# Shaping a nanobody for a bacterial ATP synthase subunit

The target is a bacterial protein containing the N-terminal domain of the ATP synthase F1 delta/epsilon subunit.

Target sequence: MTTTDIKTNTTLSASIKSKEKILFDGTVRTISSVNERGPFDVLPLHANFITLILNYVILDKGLSTERRFDIEKGVLYVLSNKVDVYVGI

The binder is a nanobody, numbered sequentially along its chain rather than by an antibody scheme.

Starting sequence: EVQLQASGGGLVQAGGSLRLSCAASGRISSSAVFAWFRQAPGKEREFVTAIFWSSGGTSYTDSVKGRFTISRDNAKNTVYLEMNSLKPEDTAVYYCATLQRSDGVIYRRPSPYDYWGQGTQVTVSS

The predicted pose of the binder on its target:
């Protein structure tokens, strides 16, 4: 009942997978990670892009629904408002 | 090329408000991100907030959430920073910056940003 994304008009579809299992599948307001250009935020409905990522994936950074996944390396794909993250690659 | 002019800084007492403007000249990409960074004496530039030019989607550093609001006016090619409940810790030179080809993400460090304004001083006295 008490999520801050109730105040927004959009969310992202997000999936985080390793080679063996699905770590997360659901909707979020934001995804944050780190690539060669530094820490970055992905917001709903903005772009299609692919990047290598490292260190972490944070869902809903700074919100009450925040979740953190520590990683070494991964790939983050954003396509048509869906973010697919593959870790352990 | 994009040129940015930041203005609206000044001296204000703690608890006060200021509105900064960042006027852009030149062609602004539909994928552009505009950001405010600030630099206090003796410190490195730090991320404050950013906005996607087309969508208006925003991101804020934790220390300013609820007090600062970024906005843009596409018709005037201007980005604003409304600063409320100002604290002495907010004292800094405020810089606007833009990344014209953002790939749809907001970067929280200065190095990805292509163009920078000269900055405007904000001083908050107790």
């Amino acid at each position: 009942m008490t999520t801050t994304d109730i105040k927004t008009n959009t969310t992202l579809s997000a999936s985080i997978k390793s080679k063996e299992k699905i770590l997360f599948d659901g909707t979020v307001r934001t995804i944050s990670s780190v690539n060669e250009r530094g820490p970055f935020d992905v917001l709903p409905l903005h772009a299609n892009f692919i990047t290598l990522i490292l260190n972490y994936v944070i869902l809903d950074k700074g919100l009450s629904t925040e979740r953190r996944f520590d990683i070494e390396k991964g790939v983050l794909y954003v396509l048509s408002n869906k973010v697919d993250v593959y870790v352990g690659i | 090329e994009v040129q940015l002019q930041a203005s609206g800084g000044g001296l204000v007492q703690a608890g006060g408000s200021l509105r900064l403007s960042c006027a852009a000249s030149g062609r602004i990409s539909s994928s552009a991100v505009f950001a405010w960074f600030r630099q206090a004496p003796g410190k490195e530039r730090e991320f404050v907030t950013a906005i996607f030019w087309s969508s208006g989607g925003t991101s804020y550093t934790d220390s300013v959430k609820g007090r600062f609001t970024i906005s843009r006016d596409n018709a005037k090619n201007t980005v604003y920073l409304e600063m409320n409940s100002l604290k002495p810790e907010d004292t800094a030179v405020y810089y606007c910056a833009t990344l014209q080809r953002s790939d749809g993400v907001i970067y929280r460090r200065p190095s990805p940003y292509d163009y920078w304004g000269q900055g405007t001083q904000v001083t908050v006295s107790s």

The site centers on a target strand, Pro39 to Val42, with neighboring loops carrying Asn35, Arg37, Leu43 and His46. The binder's CDR3 loop pairs with this strand, backbone to backbone, while CDR2 lies beside Leu43 and His46.

All structures and effects here are model predictions, untested by experiment. Each variant is built on the baseline, the best design so far, and compared with it.

## 1. Arg109Tyr and Ser111Asp

In CDR3, Arg109 rests against target Pro39, and Ser111 grazes target Arg37. Does replacing them with tyrosine and aspartate enhance predicted binding?

Result: No, it sharply reduces predicted binding, and no reliable docking emerges. The pair removes a positive charge and adds a negative one, which may disturb the loop, but neither replacement can be blamed individually.

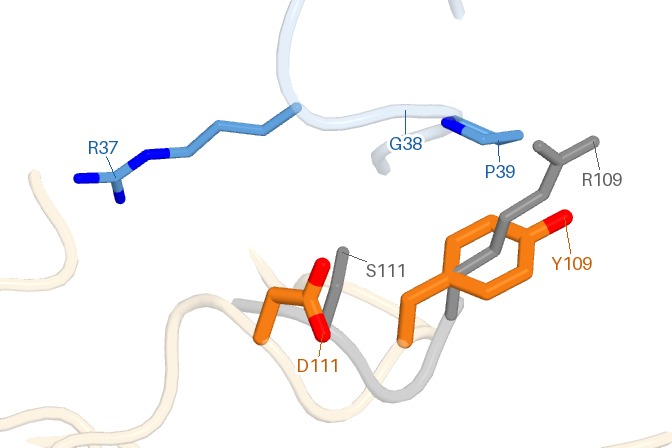
Arg109Tyr and Ser111Asp near Arg37, Gly38 and Pro39, with old side chains gray, new ones orange and target residues blue. Here and below, any dashes link polar atoms that lie close in one sampled model; the text follows the consensus of the predictions, so the two can differ.

## 2. Ile106Tyr

Ile106 in CDR3 hydrogen-bonds, backbone to backbone, with target Asp41. Does Ile106Tyr weaken or strengthen modelled binding?

Result: It weakens modelled binding greatly, leaving the binder's placement uncertain. Tyrosine has the same backbone groups, so its large ring may be hard to accommodate where the chains pair.

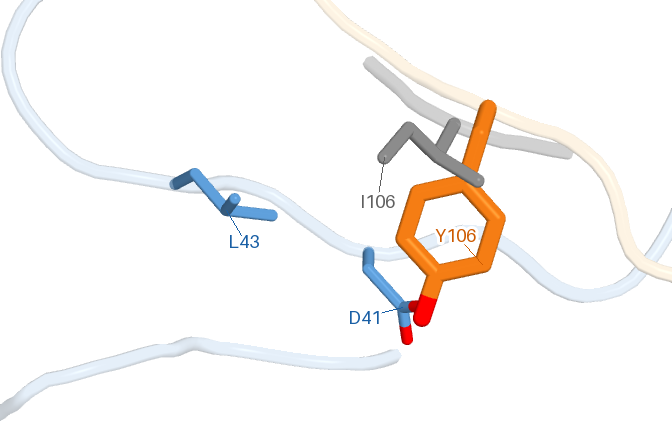
Ile106Tyr overlaid on the earlier design's pose, near target Asp41 and Leu43.

## 3. Gly104Leu and Tyr107Trp

In CDR3, Gly104 brushes target His46 and Ala47, while Tyr107 hydrogen-bonds to target Asn35 and lies against Asn35, Arg37 and Phe40. How do leucine and tryptophan here change predicted affinity?

Result: They probably lower it a great deal, and the predicted complex becomes unreliable. Both add bulk, and either could crowd the interface.

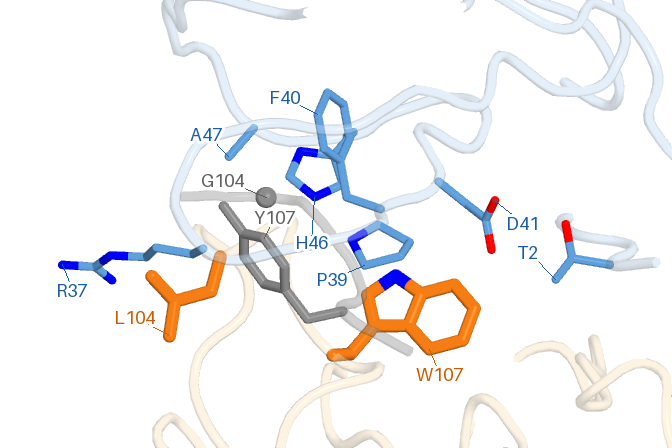
Gly104Leu and Tyr107Trp with target residues including Arg37, Phe40, His46 and Ala47.

## 4. Pro112Asn

Pro112 in CDR3 leans on target Arg37 and hydrogen-bonds to it through its own backbone. Is Pro112Asn an upgrade over the baseline for predicted binding?

Result: Yes, it is a large predicted upgrade and becomes the baseline. Asn112 hydrogen-bonds to the backbone of target Arg37, and binder Arg109 gains contact with target Gly38. Unlike proline, asparagine can donate hydrogen bonds and leaves the backbone freer, which may help the loop settle against the target.

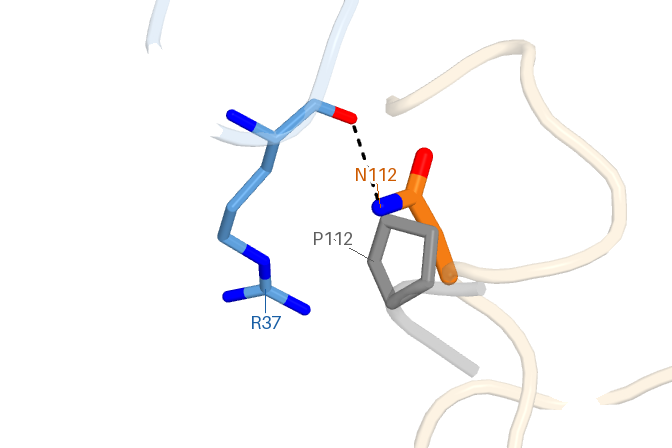
Pro112Asn beside target Arg37.

## 5. Asn112Trp

Binder Asn112 now hydrogen-bonds to the backbone of target Arg37. Does the Asn112Trp variant enhance predicted binding?

Result: No, predicted binding falls steeply, with no trustworthy arrangement of the chains. Tryptophan is much larger than proline or asparagine, and probably fits poorly so near the target's backbone.

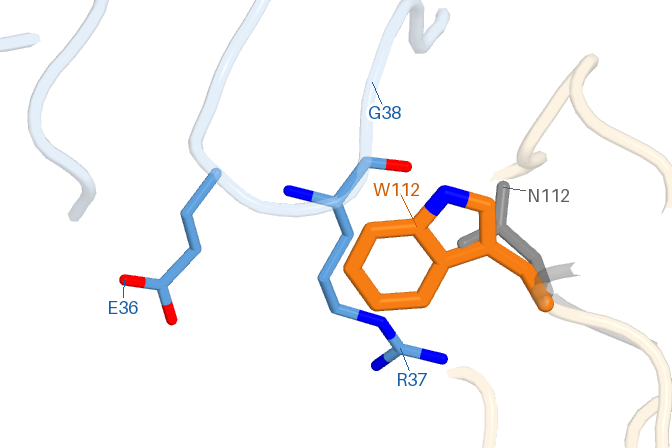
Asn112Trp overlaid on the earlier design's pose, near target Glu36, Arg37 and Gly38.

## 6. Leu99Trp

Leu99, at the start of CDR3, makes only glancing contact with target Arg37. Does Leu99Trp weaken or strengthen modelled binding?

Result: It weakens modelled binding. Yet Trp99 lies against target Arg37, and binder Asn112 gains packing and hydrogen bonding with that arginine. These contacts do not explain the loss, and they show that more contact need not mean a better design.

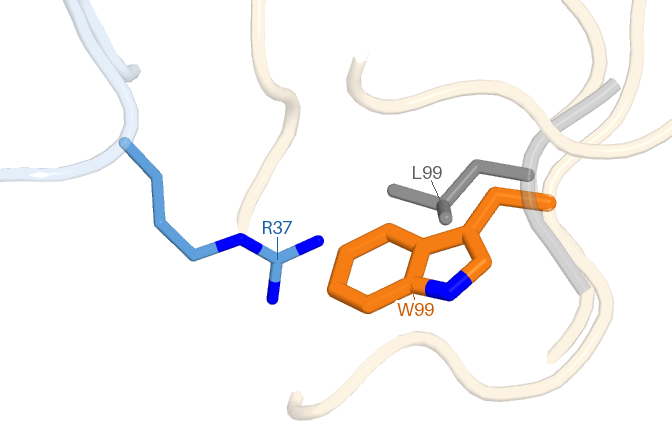
Leu99Trp beside target Arg37.

## 7. Tyr107Ile

Binder Tyr107 hydrogen-bonds to target Asn35 and sets its ring against Arg37 and Phe40. How does Tyr107Ile change predicted affinity?

Result: It probably lowers it substantially. The binder adopts a different pose, in which Ile107 has no consistent contact with the target. A short, branched side chain presumably cannot replace the flat surface that a ring offers to arginine and phenylalanine.

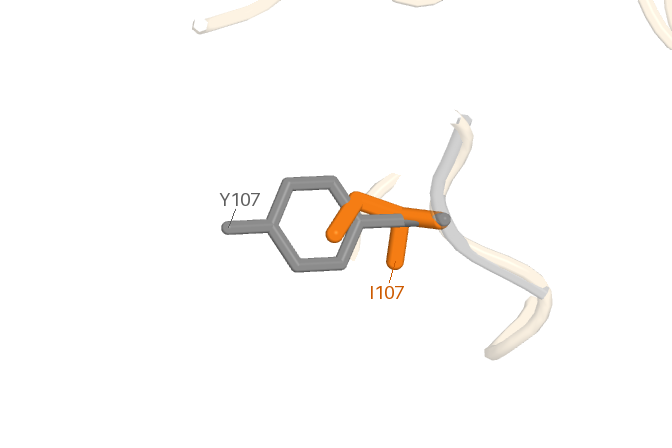
Tyr107Ile with the old binder overlaid on the variant's pose, where no target residue is near enough to draw.

## 8. Phe52Tyr

Phe52 in CDR2 nestles against target Leu43 and His46. Is Phe52Tyr an upgrade for predicted binding?

Result: No, it is a predicted downgrade. Tyr52 touches the same residues, so the contacts leave the cause open. Its hydroxyl may be costly to bury near a leucine without a hydrogen-bonding partner.

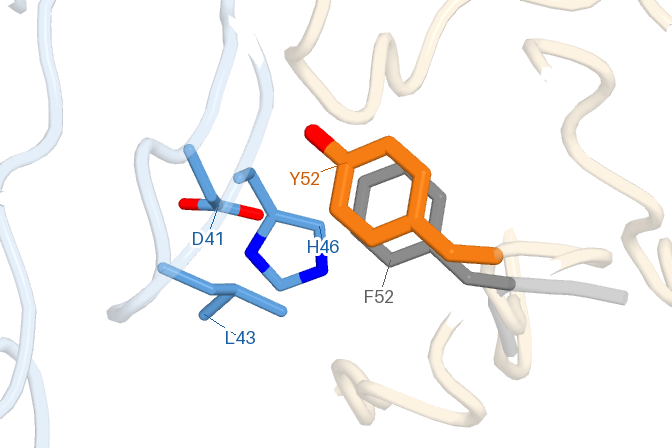
Phe52Tyr near target Asp41, Leu43 and His46.

## 9. Tyr107Phe

Binder Tyr107 offers a hydrogen bond to target Asn35 and a ring to Arg37 and Phe40. Does the Tyr107Phe variant enhance predicted binding?

Result: No, predicted binding is essentially unaltered, and the baseline keeps tyrosine. Phe107 loses the hydrogen bond but still meets target Arg37 and Phe40. Together with the isoleucine variant, this suggests that the ring matters much more than the hydroxyl.

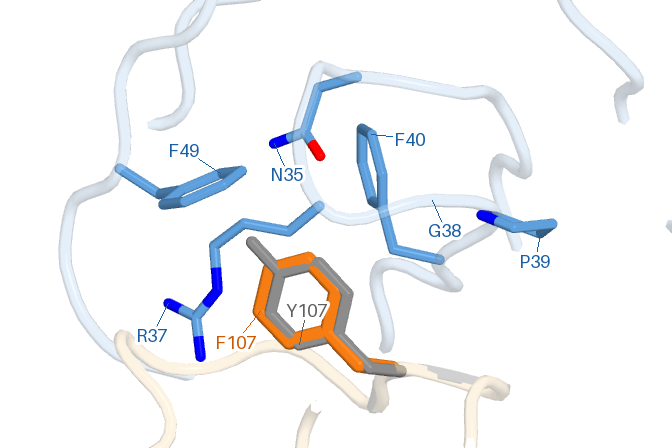
Tyr107Phe among target residues including Asn35, Arg37 and Phe40.

## 10. Ser55Trp and Leu99Pro

Ser55 in CDR2 touches and hydrogen-bonds to target His46, while Leu99 in CDR3 skims target Arg37. Do tryptophan and proline at these positions weaken or strengthen modelled binding?

Result: They weaken modelled binding severely, and no dependable pose remains. Tryptophan could crowd target His46, or proline could distort the base of CDR3; this variant cannot separate the two.

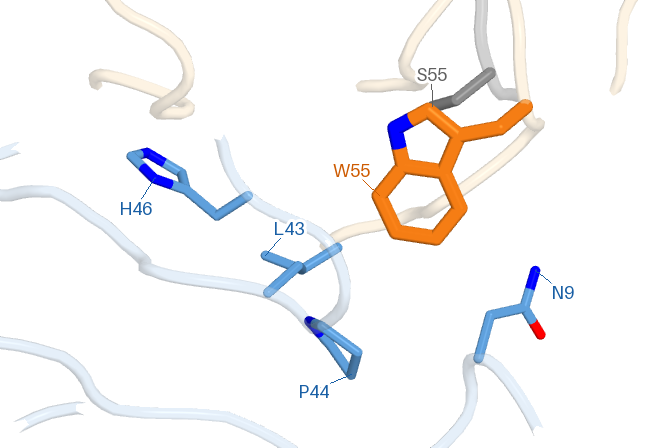
Ser55Trp near target Asn9, Leu43, Pro44 and His46.

## 11. Gly104Leu

Binder Gly104 sits in light contact with target His46 and Ala47. How does Gly104Leu alone change predicted affinity?

Result: It probably lowers it sharply, with no convincing docking. This replacement could therefore account for the loss in variant 3, leaving the effect of Tyr107Trp unknown. Glycine may be needed for its small size or for the backbone angles it allows.

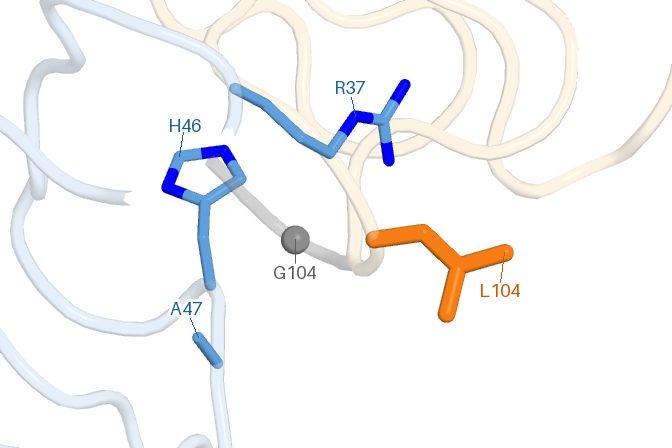
Gly104Leu overlaid on the earlier design's pose, near target Arg37, His46 and Ala47.

## 12. Ser55Asp and Ile106Leu

Binder Ser55 touches and hydrogen-bonds to target His46. Binder Ile106 pairs with the backbone of target Asp41 and rests on Leu43. Are aspartate and leucine here an upgrade for predicted binding?

Result: No, the prediction is a sideways move, and neither is kept. Asp55 and Leu106 preserve all these contacts. Aspartate can accept a hydrogen bond from histidine, and leucine matches isoleucine in size and oily character, which likely explains the tolerance.

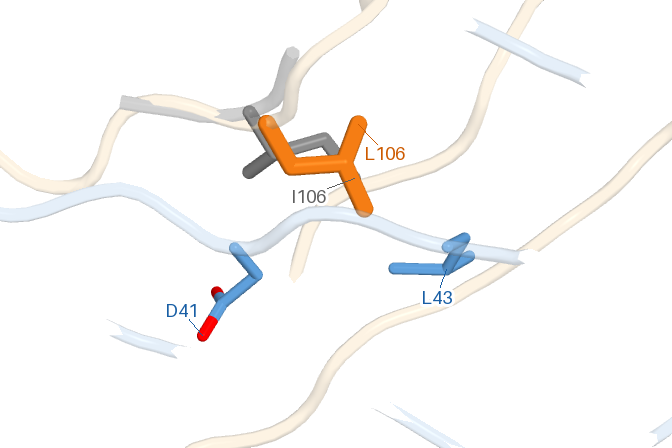
Ile106Leu beside target Asp41 and Leu43.

## 13. Arg109Gly

Binder Arg109 lies along target Gly38 and Pro39. Does the Arg109Gly variant enhance predicted binding?

Result: No, predicted binding is about the same, and arginine stays. Gly109 only grazes target Pro39, while binder Asn112 gains packing and hydrogen bonding with target Arg37. The arginine at 109 seems dispensable, so losing its charge is unlikely by itself to explain variant 1.

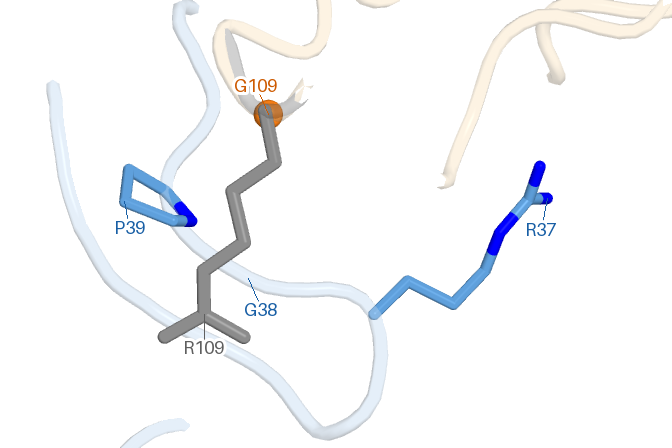
Arg109Gly near target Arg37, Gly38 and Pro39.

## 14. Thr58Asp and Arg101Ser

Thr58 in CDR2 brushes target Leu43, and Arg101 in CDR3 just reaches target Arg37. Do aspartate and serine at these positions weaken or strengthen modelled binding?

Result: They strengthen modelled binding, and both enter the baseline. Asp58 contacts target Lys7 and forms a salt bridge with it, while Ser101 makes no lasting target contact. The new charge pair may help, as may removing a positive charge near target Arg37, but the credit cannot be divided.

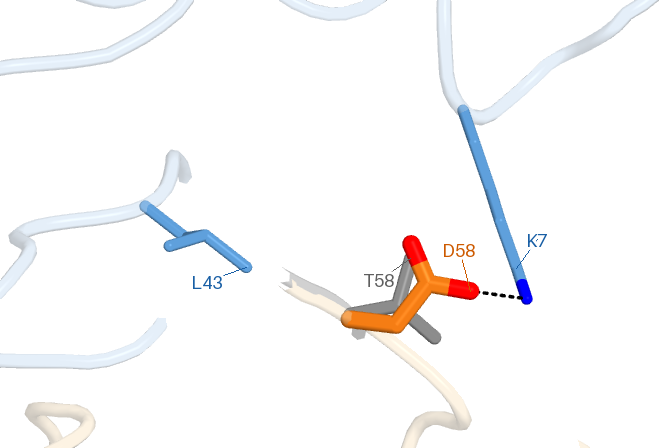
Thr58Asp near target Lys7 and Leu43.

## 15. Leu99Tyr

Binder Leu99 sits at the fringe of target Arg37. How does Leu99Tyr change predicted affinity?

Result: It probably raises it, and Tyr99 joins the baseline. Tyrosine also only grazes target Arg37, so contacts do not explain the gain. It might support the loop better than leucine or the bulkier tryptophan, although tryptophan was tried with Arg101 and Thr58 still present.

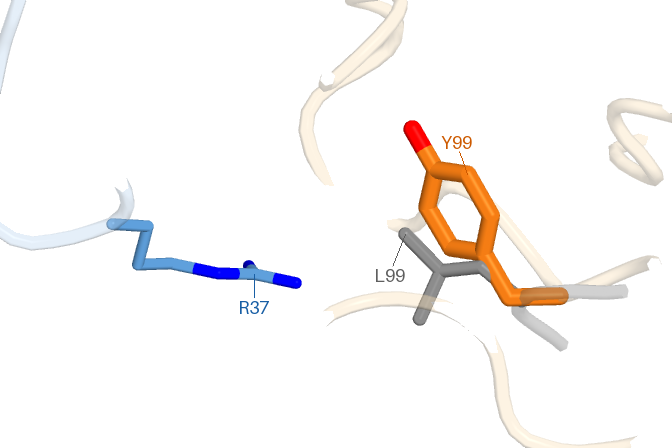
Leu99Tyr beside target Arg37.

## 16. Ser55Val

Binder Ser55 sits against target His46 and hydrogen-bonds to it. Is Ser55Val an upgrade for predicted binding?

Result: No, it is a sideways move in the prediction, and serine stays. Val55 still touches target His46 but loses the hydrogen bond, while the backbone of binder Gly56 gains one to that histidine, perhaps compensating. Farther away, binder Lys65 loses contact with target Gly62.

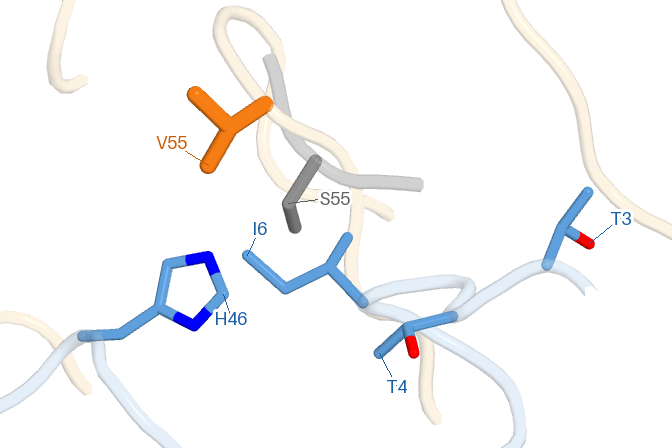
Ser55Val near target Thr3, Thr4, Ile6 and His46.

## 17. Tyr107Pro

Binder Tyr107 still rests on target Arg37 and Phe40 and hydrogen-bonds to Asn35. Does the Tyr107Pro variant enhance predicted binding?

Result: No, it greatly reduces predicted binding. Pro107 only skims target Pro39 and Phe40. Binder Tyr99 gains a hydrogen bond to target Arg37, but binder Val105 and Lys65 lose contact with target Val42 and Gly62, respectively. Like isoleucine, proline lacks an aromatic face, and its rigid backbone may also strain the paired strand.

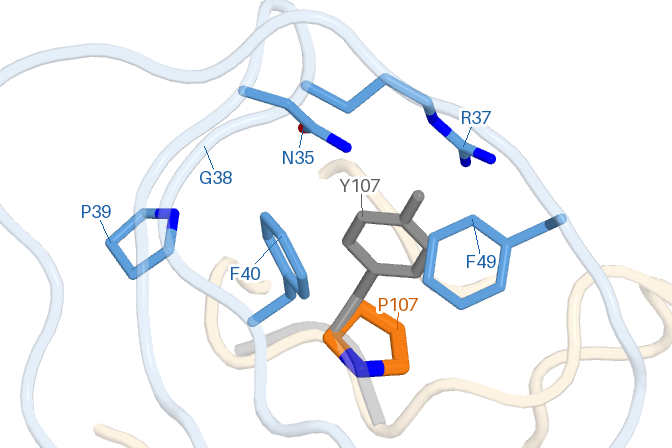
Tyr107Pro among target residues including Asn35, Arg37, Pro39 and Phe40.

## 18. Gly104Ser

Binder Gly104 lightly touches target His46 and Ala47. Does Gly104Ser weaken or strengthen modelled binding?

Result: It weakens modelled binding drastically, and the binder has no credible placement. Since small, polar serine fares badly just as leucine does, the position probably either has no room for a side chain or needs a backbone shape that favors glycine.

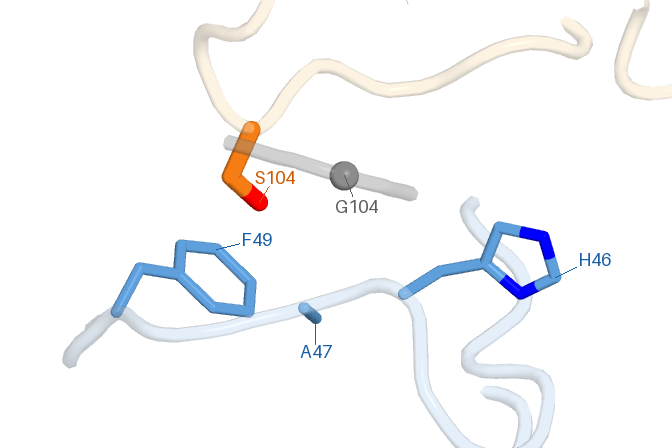
Gly104Ser overlaid on the earlier design's pose, near target His46, Ala47 and Phe49.

## The best design

The best design is variant 15, carrying Thr58Asp, Leu99Tyr, Arg101Ser and Pro112Asn. It is predicted to bind far better than the start, with a confidently modelled interface.

Final sequence: EVQLQASGGGLVQAGGSLRLSCAASGRISSSAVFAWFRQAPGKEREFVTAIFWSSGGDSYTDSVKGRFTISRDNAKNTVYLEMNSLKPEDTAVYYCATYQSSDGVIYRRPSNYDYWGQGTQVTVSS

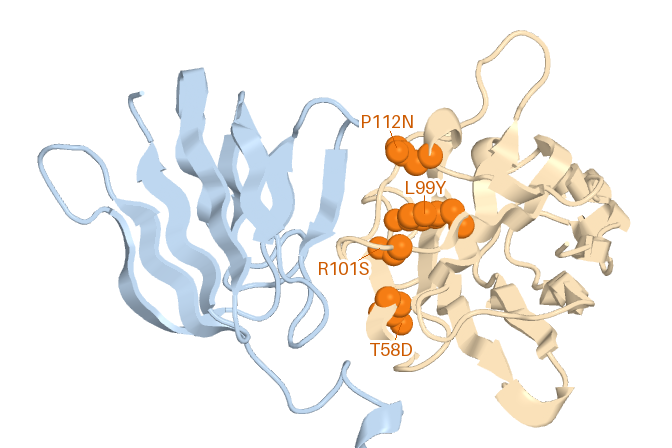
The whole final complex, with the target pale blue, the binder pale orange and side chains that differ from the start as orange spheres.

## What this target wants from a binder

The predictions favor a CDR3 that pairs with the target strand, joining the backbones of binder Ile106 and Arg108 to target Asp41 and Pro39. Binder Val105 covers target Phe40, Val42 and Phe49. Salt bridges link binder Arg108 to target Asp41, binder Asp103 to target Arg37, and framework Asp62 to target Lys61, though none of these binder residues is varied.

Within CDR3, the predictions favor glycine at 104, a medium aliphatic side chain at 106, tyrosine or phenylalanine at 107, and asparagine at 112 to meet the backbone of target Arg37. Tyrosine is preferred at 99, and 109 tolerates glycine. In CDR2, phenylalanine suits 52, while 55 accepts small side chains beside target His46. Asp58 and Ser101 are favored as a pair, although the salt bridge to target Lys7 is not among the final model's contacts.

The predictions argue against adding a side chain at 104, losing the aromatic ring at 107, and placing tyrosine at 52 or 106 or tryptophan at 99 or 112.